The target is a tautomerase family protein from Erwiniaceae: MPFSRIALPVGTTSDFRTSLSEILHLTLVDFFDVPPDDCFQLLDEYAPEQRVFPRHYLGGPRSEGFIWFHITAGRPRSVEQKQQFYHHLAHRLSSELAVRPEDVMVTLSFTQPEDWSFACGNAFHWPAENTL

The starting binder is a nanobody, numbered sequentially along its chain: QLQLQESGPGLVKPSETLSLTCTVSGGPLLAFGYLWGWIRQPPGKGLEWIGHINHVRVTNYNPSLENRVTISVDTSKNQFSLKLSSVTAADTAVYYCARLRYVHFWNLLIDYRGQGTLVTVSS

In silico complex, binder last:
């Protein structure tokens, strides 16, 4: 299960944000083997004065449409899975929403089961039955 | 109802390639969200996950086997297959094909499993 934060500028339409969210989720399902019902996302909108980023740092040029995807996941993914995810996310955003690939930035964090409390102050426990 | 059936040779010589096919009836392979994979049980040991393939043909393999494993899909026959290269006696096991699903983070669940087929690696 991933928890994702999507940092984007104010001024996008609701339809754009809905499509952005769906593209991210389906790409996680396709390339990170995320169960289709496992979706946690916050779309964080920022005013221009709250957005500080370099135009040409290890890529670019970035525009005012710059988007950062901060994804916290459980189990680790392989280098190949990550490369496929980055490629297909940028490609789908470009082809479906006209987002410039230069404006797509992704960071990933992988965690252990003990790093999560989903509710009520309870630690997450690994279910043992019928699993590999 | 969904049914899975393994087929392939029961005897494979050392250093050769083990090749198995799973025929699926009662449902399509490439429908959204399904994982199809292979599991084995060596004599006197527990189940070992080999790998799986998803609806967009993305594969994930057990790291201990990944250099020797290929899983593929044939949608025209509604089948998926296992190839395990360079086999040794340690690869002797009952092999199962399965539909798999991740449950809450890390747990890989067996939804459906075939009957299993014994493969012996012997000269």
């Amino acid at each position: 299960m991933p928890f994702s934060r999507i940092a984007l500028p104010v001024g996008t339409t609701s339809d754009f944000r809905t499509s952005l969210s769906e593209i991210l989720h389906l790409t996680l399902v396709d390339f990170f083997d995320v169960p289709p019902d496992d979706c946690f996302q916050l779309l964080d909108e920022y005013a221009p004065e709250q957005r500080v980023f370099p135009r040409h740092y290890l890529g670019g040029p970035r525009s005012e449409g710059f988007i950062w995807f901060h994804i916290t996941a459980g189990r680790p993914r392989s280098v190949e899975q990550k490369q496929q995810f980055y490629h297909h996310l940028a490609h789908r955003l470009s082809s479906e929403l006209a987002v410039r690939p230069e404006d797509v930035m992704v960071t990933l964090s992988f965690t252990q089961p003990e790093d999560w409390s989903f509710a009520c102050g309870n630690a997450f426990h690994w279910p043992a039955e019928n699993t590999l | 109802q969904l049914q899975l059936q393994e087929s392939g040779p029961g005897l494979v010589k050392p250093s050769e390639t083990l090749s198995l096919t799973c025929t699926v009836s009662g449902g399509p392979l490439l429908a959204f969200g399904y994982l199809w994979g292979w599991i084995r049980q060596p004599p006197g040991k527990g189940l070992e996950w080999i790998g799986h393939i998803n609806h967009v043909r993305v594969t994930n393999y057990n790291p201990s086997l990944e250099n020797r494993v290929t899983i593929s899909v044939d949608t025209s026959k509604n089948q998926f297959s296992l190839k395990l290269s360079s086999v040794t006696a340690a690869d002797t096991a009952v092999y199962y094909c399965a539909r798999l699903r991740y449950v809450h983070f890390w747990n890989l669940l067996i939804d459906y499993r075939g009957q299993g087929t014994l493969v012996t690696v012997s000269s």

All structures and binding effects described here are computed rather than measured.

## Variant 1: Y102→W

My read on Y102→W is that predicted affinity probably doesn't change much. In the binder's CDR3 loop, Y102 rests against target D33 and R75. Tryptophan keeps only the R75 contact, so the larger ring seems to add nothing. The starting design remains the template, the best design so far.

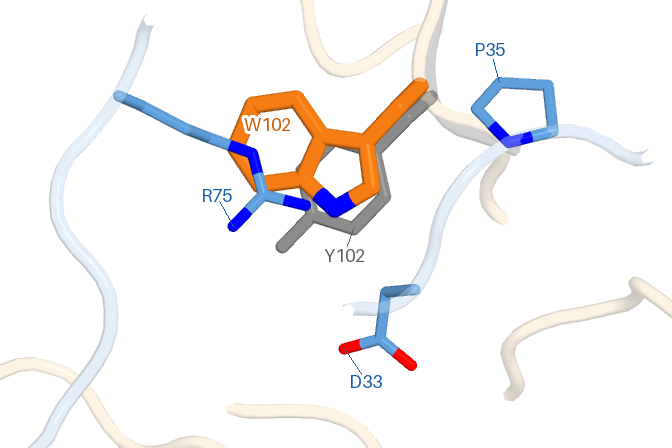
Y102→W near target D33, P35 and R75, with the old side chain gray, the new one orange and target residues blue. Here and below, any dashes link polar atoms that lie close in one sampled model; the description keeps to bonds found in a majority of the models.

## Variant 2: L35→Y and V56→Y

The way I see it, pairing L35→Y with V56→Y is a predicted loss for binding. L35 in CDR1 only grazes target D33, while V56 in CDR2 lies against target D30. The variant has no reliably modelled pose. Two bulky rings may crowd this patch, but neither can be blamed individually.

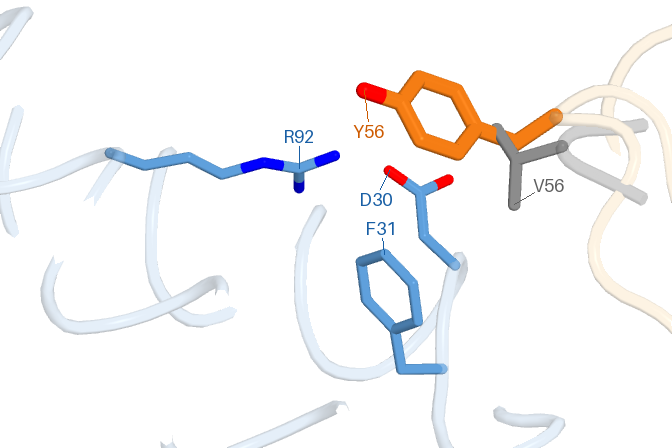
V56→Y near target D30, F31 and R92.

## Variant 3: H104→V

Given H104→V, the binder is expected to bind about as before. Valine settles against target F124, which histidine only brushes, and binder F105 gains target P113. However, F105 loses target M1, and binder W106 loses target Q112 and F124. The changes may cancel out, and the template stays.

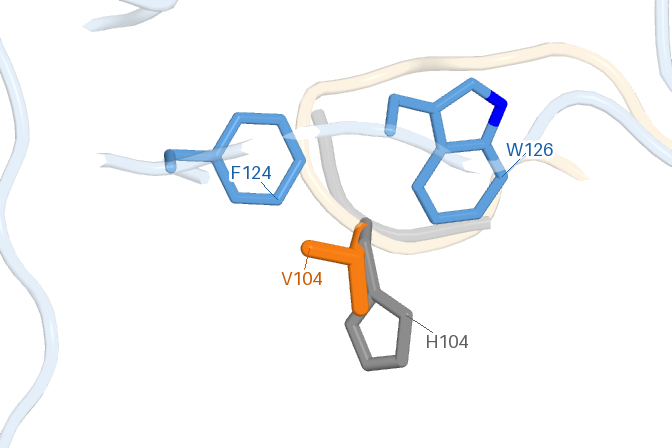
H104→V near target F124 and W126.

## Variant 4: F105→W

Carrying F105→W, the binder is predicted to be much like the template. Either ring sits among target M1, G74, W116, F118 and F124. The variant adds a backbone hydrogen bond to target R75, and binder L109 reaches target T131. The site apparently accepts a larger aromatic without rewarding it.

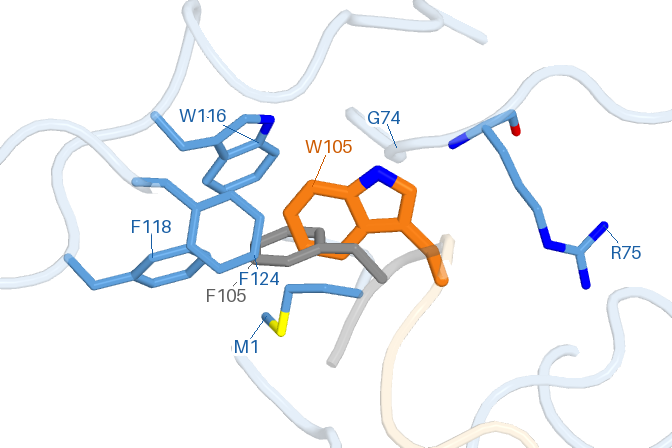
F105→W among target M1, G74, R75, W116, F118 and F124.

## Variant 5: N107→M

Here's my read on N107→M: probably no real difference in computed affinity. N107 in CDR3 hydrogen-bonds to target W126 and touches W126, P127 and T131. Methionine keeps only P127 and T131, while binder H55 gains packing against target D30. The lost hydrogen bond appears dispensable.

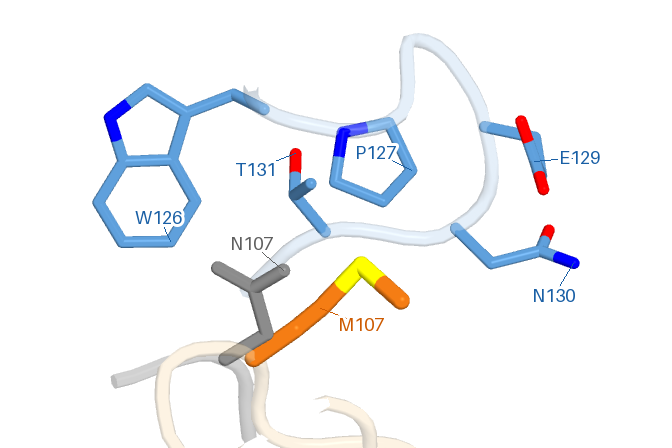
N107→M near target W126, P127 and T131.

## Variant 6: L108→V

As I see it, L108→V is a loss for modelled binding. Both side chains touch target L132, the chain's last residue, but the hydrogen bond between the two backbones disappears with valine. Valine branches close to its backbone and may disfavor the geometry that bond needs.

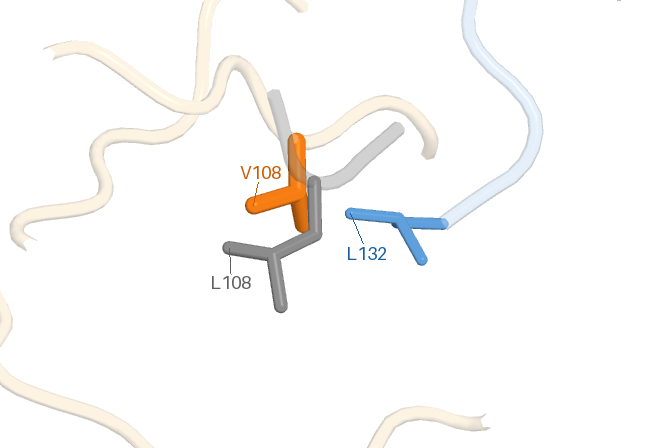
L108→V beside target L132.

## Variant 7: W106→Q

If the binder is given W106→Q, it is predicted to bind worse. The tryptophan spans target G74, R75, Q112, P113, F124 and W126, and with glutamine the binder cannot be placed with confidence. A smaller, polar side chain probably cannot replace so broad a packing surface.

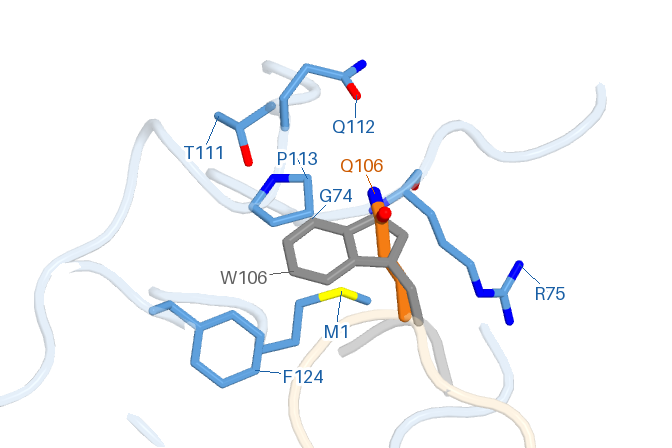
W106→Q among target G74, R75, Q112, P113 and F124.

## Variant 8: L35→Q

Carrying L35→Q, the nanobody is predicted to bind more strongly than the template. Leucine hardly reaches target D33, whereas glutamine lies against it and forms a hydrogen bond. An amide can donate a hydrogen bond to a carboxylate, as leucine cannot, which plausibly explains the gain. This variant becomes the template.

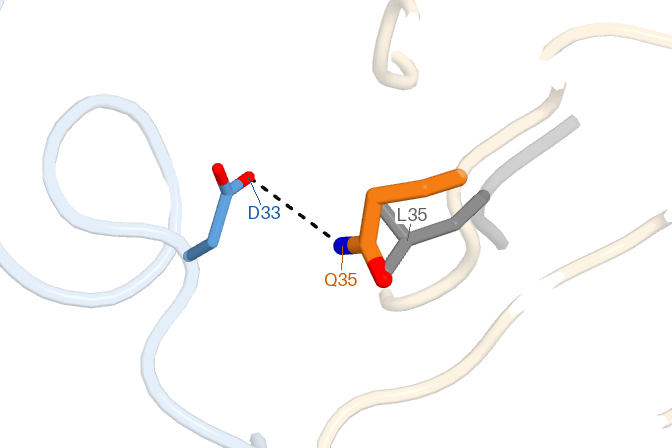
L35→Q beside target D33.

## Variant 9: N107→F

My read on N107→F is little change in predicted affinity. In the new template, N107 touches target W126 and T131 and hydrogen-bonds to the backbone of P127. Phenylalanine instead lies against target F124, P127 and T131, apparently an even trade of polar bonding for packing.

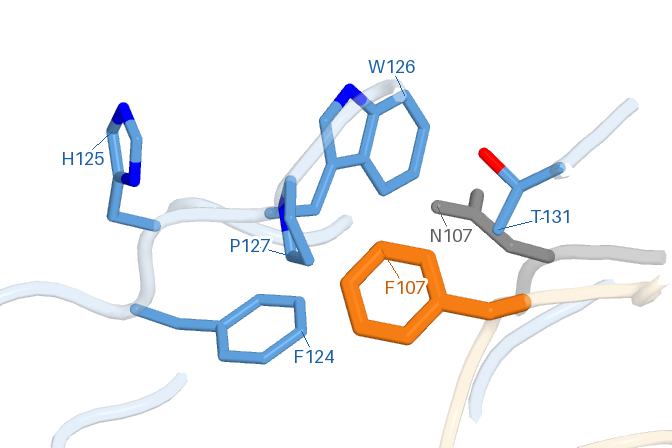
N107→F near target F124, W126, P127 and T131.

## Variant 10: N54→Y and I110→L

The way I see it, N54→Y with I110→L is a large predicted loss for binding. N54 in CDR2 hydrogen-bonds to target D33 and the backbone of D30. I110 in CDR3 pairs its backbone with that of target N130 and touches L132. No dependable pose emerges, and either edit could be responsible.

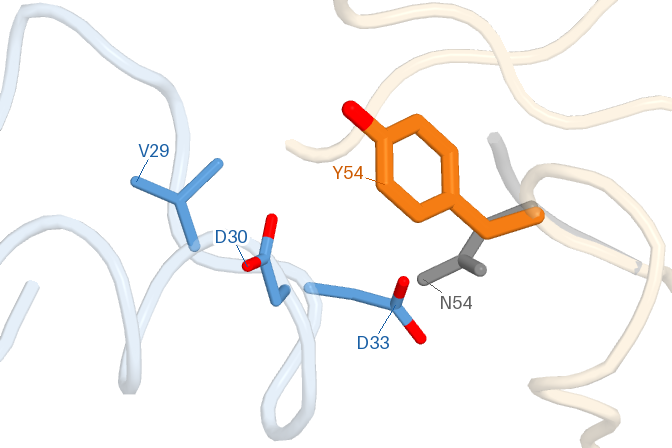
N54→Y near target V29, D30 and D33, with the variant laid onto the template's pose.

## Variant 11: N107→D

Given N107→D, the binder is expected to bind about the same. Aspartate stays against target W126 and T131 but loses the hydrogen bond to P127. Binder L109 gains target T131, while binder W106 loses target W126. Position 107 seems to tolerate even a charge.

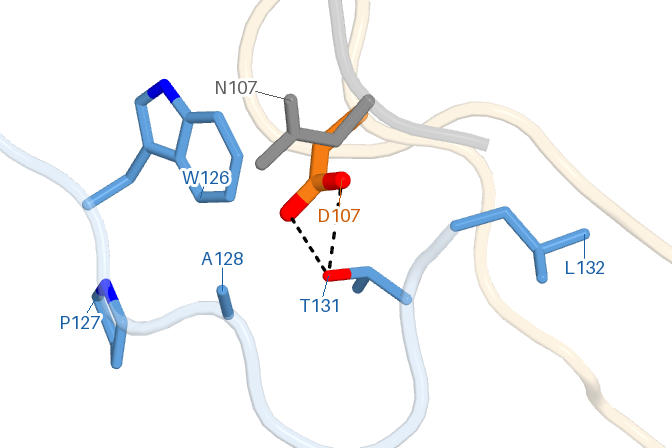
N107→D near target W126, P127 and T131.

## Variant 12: N54→P

Carrying N54→P, the binder is predicted to be far weaker than the template, and its placement is uncertain. Proline cannot reproduce asparagine's hydrogen bonds to target D30 and D33, and its ring may also distort CDR2. Here the loss traces to position 54 alone.

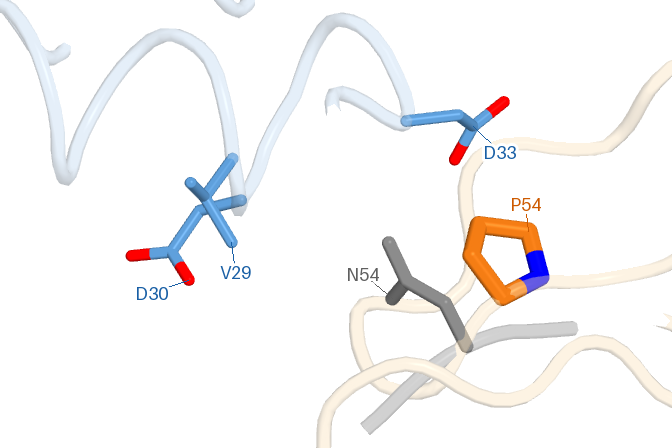
N54→P near target V29, D30 and D33.

## Variant 13: V56→Y and L109→N

Here's my read on V56→Y with L109→N: probably no real change in computed affinity. Tyrosine keeps target D30 and adds F31, while asparagine touches target N130 as leucine does. Elsewhere, binder Q35 loses target D33, and framework W49 loses target L132. Tyrosine is tolerable at 56 here, which hints that L35→Y hurts variant 2, although the backgrounds differ.

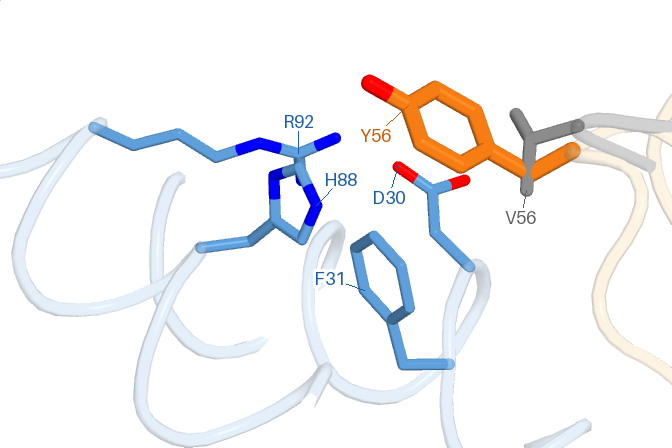
V56→Y near target D30, F31, H88 and R92.

## Variant 14: N54→H

As I see it, N54→H is a large loss for predicted binding. Histidine can form hydrogen bonds, yet no trustworthy pose results. Bonding to target D33 and the D30 backbone probably depends on asparagine's size and geometry as well as its polarity.

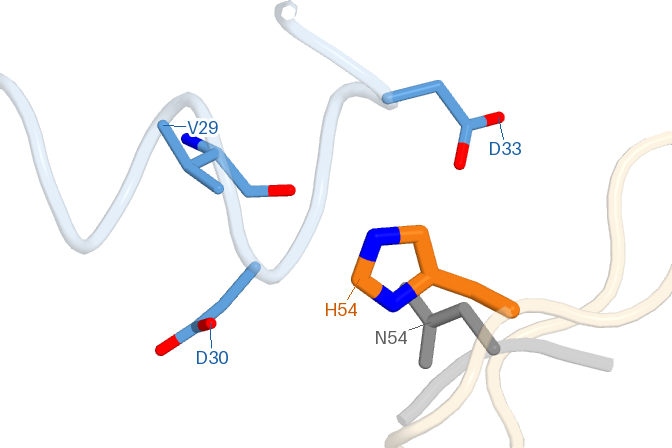
N54→H near target V29, D30 and D33.

## Variant 15: N60→A

If the binder is given N60→A, it is expected to bind better. N60 in CDR2 only skims target R75 and Q81, and alanine likewise skims D33 and Q81. These contacts don't explain the gain. It may be indirect, since the backbone of binder F105 now hydrogen-bonds to target D38. The edit joins L35→Q in the template.

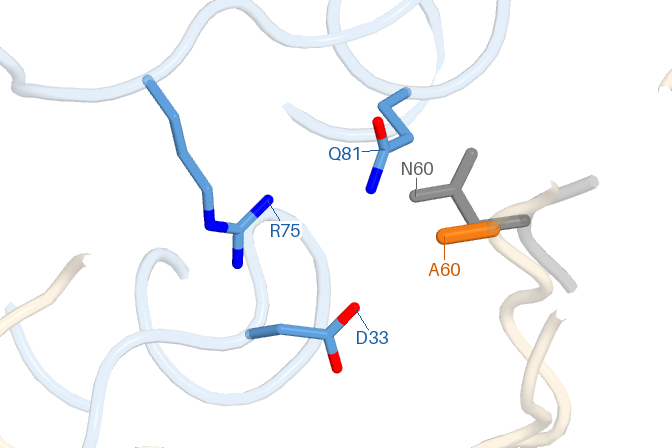
N60→A near target D33, R75 and Q81.

## Variant 16: I110→F

Carrying I110→F, the binder is predicted to be weaker than the template. Isoleucine nestles against target L132, whereas phenylalanine loses that contact and merely brushes N130. The hydrogen bonds from binder Q35 and F105 to target D33 and D38 also vanish, suggesting that an ill-fitting ring shifts the wider interface.

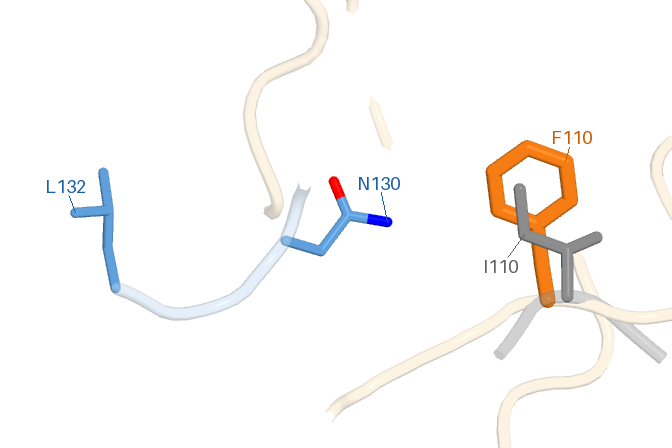
I110→F near target N130 and L132.

## Variant 17: F105→D

My read on F105→D is a large gain in predicted affinity. Aspartate keeps target M1 and G74 but gives up W116, F118 and the bond to D38. In return, it forms salt bridges with target R75 and R77, hydrogen-bonds to the backbones of G74 and R75, and bonds to R75 through its own backbone. Binder H104 also settles against target F124 and W126, and binder W106 reaches target M1.

A site that holds aromatic rings can still suit a charge better: the nearby arginines and backbone groups probably offer a carboxylate more than either ring can use. The edit enters the template.

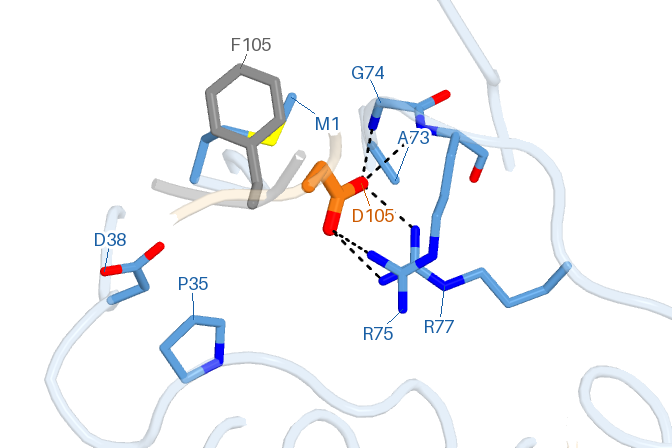
F105→D among target M1, D38, G74, R75 and R77.

## Variant 18: H104→N and L109→I

The way I see it, H104→N with L109→I is a predicted gain for binding. Asparagine only grazes target F124 and W126, where histidine sits closely. Isoleucine meets target T131, whereas L109 has no consistent partner in this template. Binder D105 gains target P2 and now bonds to the R75 backbone through its own backbone instead of its side chain. Binder W106 adds a hydrogen bond to the backbone of target T111. CDR3 may be better seated, but neither edit can be credited alone. Both are kept.

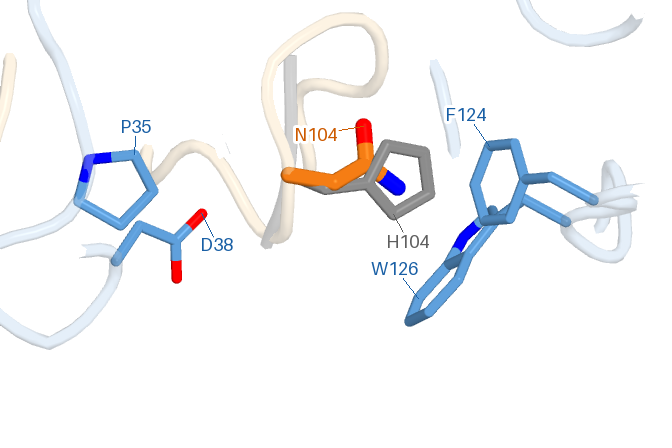
H104→N near target P35, D38, F124 and W126.

## What this target wants

The best design carries L35→Q, N60→A, H104→N, F105→D and L109→I. Its interface is confidently modelled, and it is predicted to bind far better than the start: QLQLQESGPGLVKPSETLSLTCTVSGGPLLAFGYQWGWIRQPPGKGLEWIGHINHVRVTAYNPSLENRVTISVDTSKNQFSLKLSSVTAADTAVYYCARLRYVNDWNLIIDYRGQGTLVTVSS

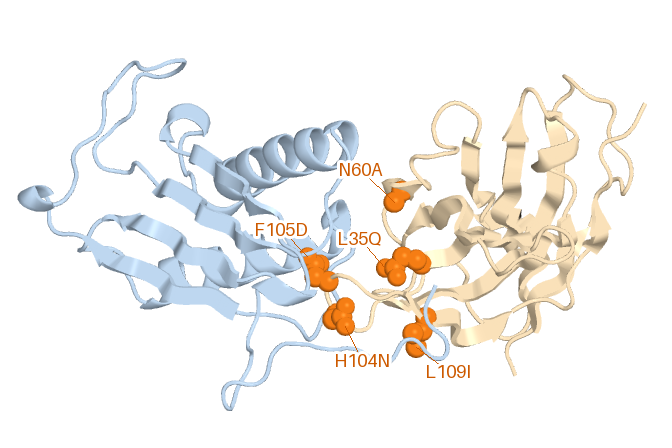
The whole final complex, with the target pale blue, the binder pale orange and side chains that differ from the start as orange spheres.

The predictions favor polar partners for the target's charged patches. Aspartate at binder position 105 pairs with target R75 and R77. Around target D30 and D33, binder Q35, N54 and H55 supply hydrogen bonds, though H55 is never varied.

They also favor a broad aromatic at binder position 106, and leucine at 108 and isoleucine at 110 against target L132. Binder F32 against target L26, V29 and P36, and framework I39, L47 and W49 around target L132, add hydrophobic contacts whose importance is untested. Alanine is preferred at binder position 60, as is the pair N104 and I109, while position 107 accepts varied chemistry.

The predictions argue against replacing binder N54, trading W106 for glutamine, or putting valine at 108 or phenylalanine at 110. Larger rings at 102 or 105 bring no expected benefit.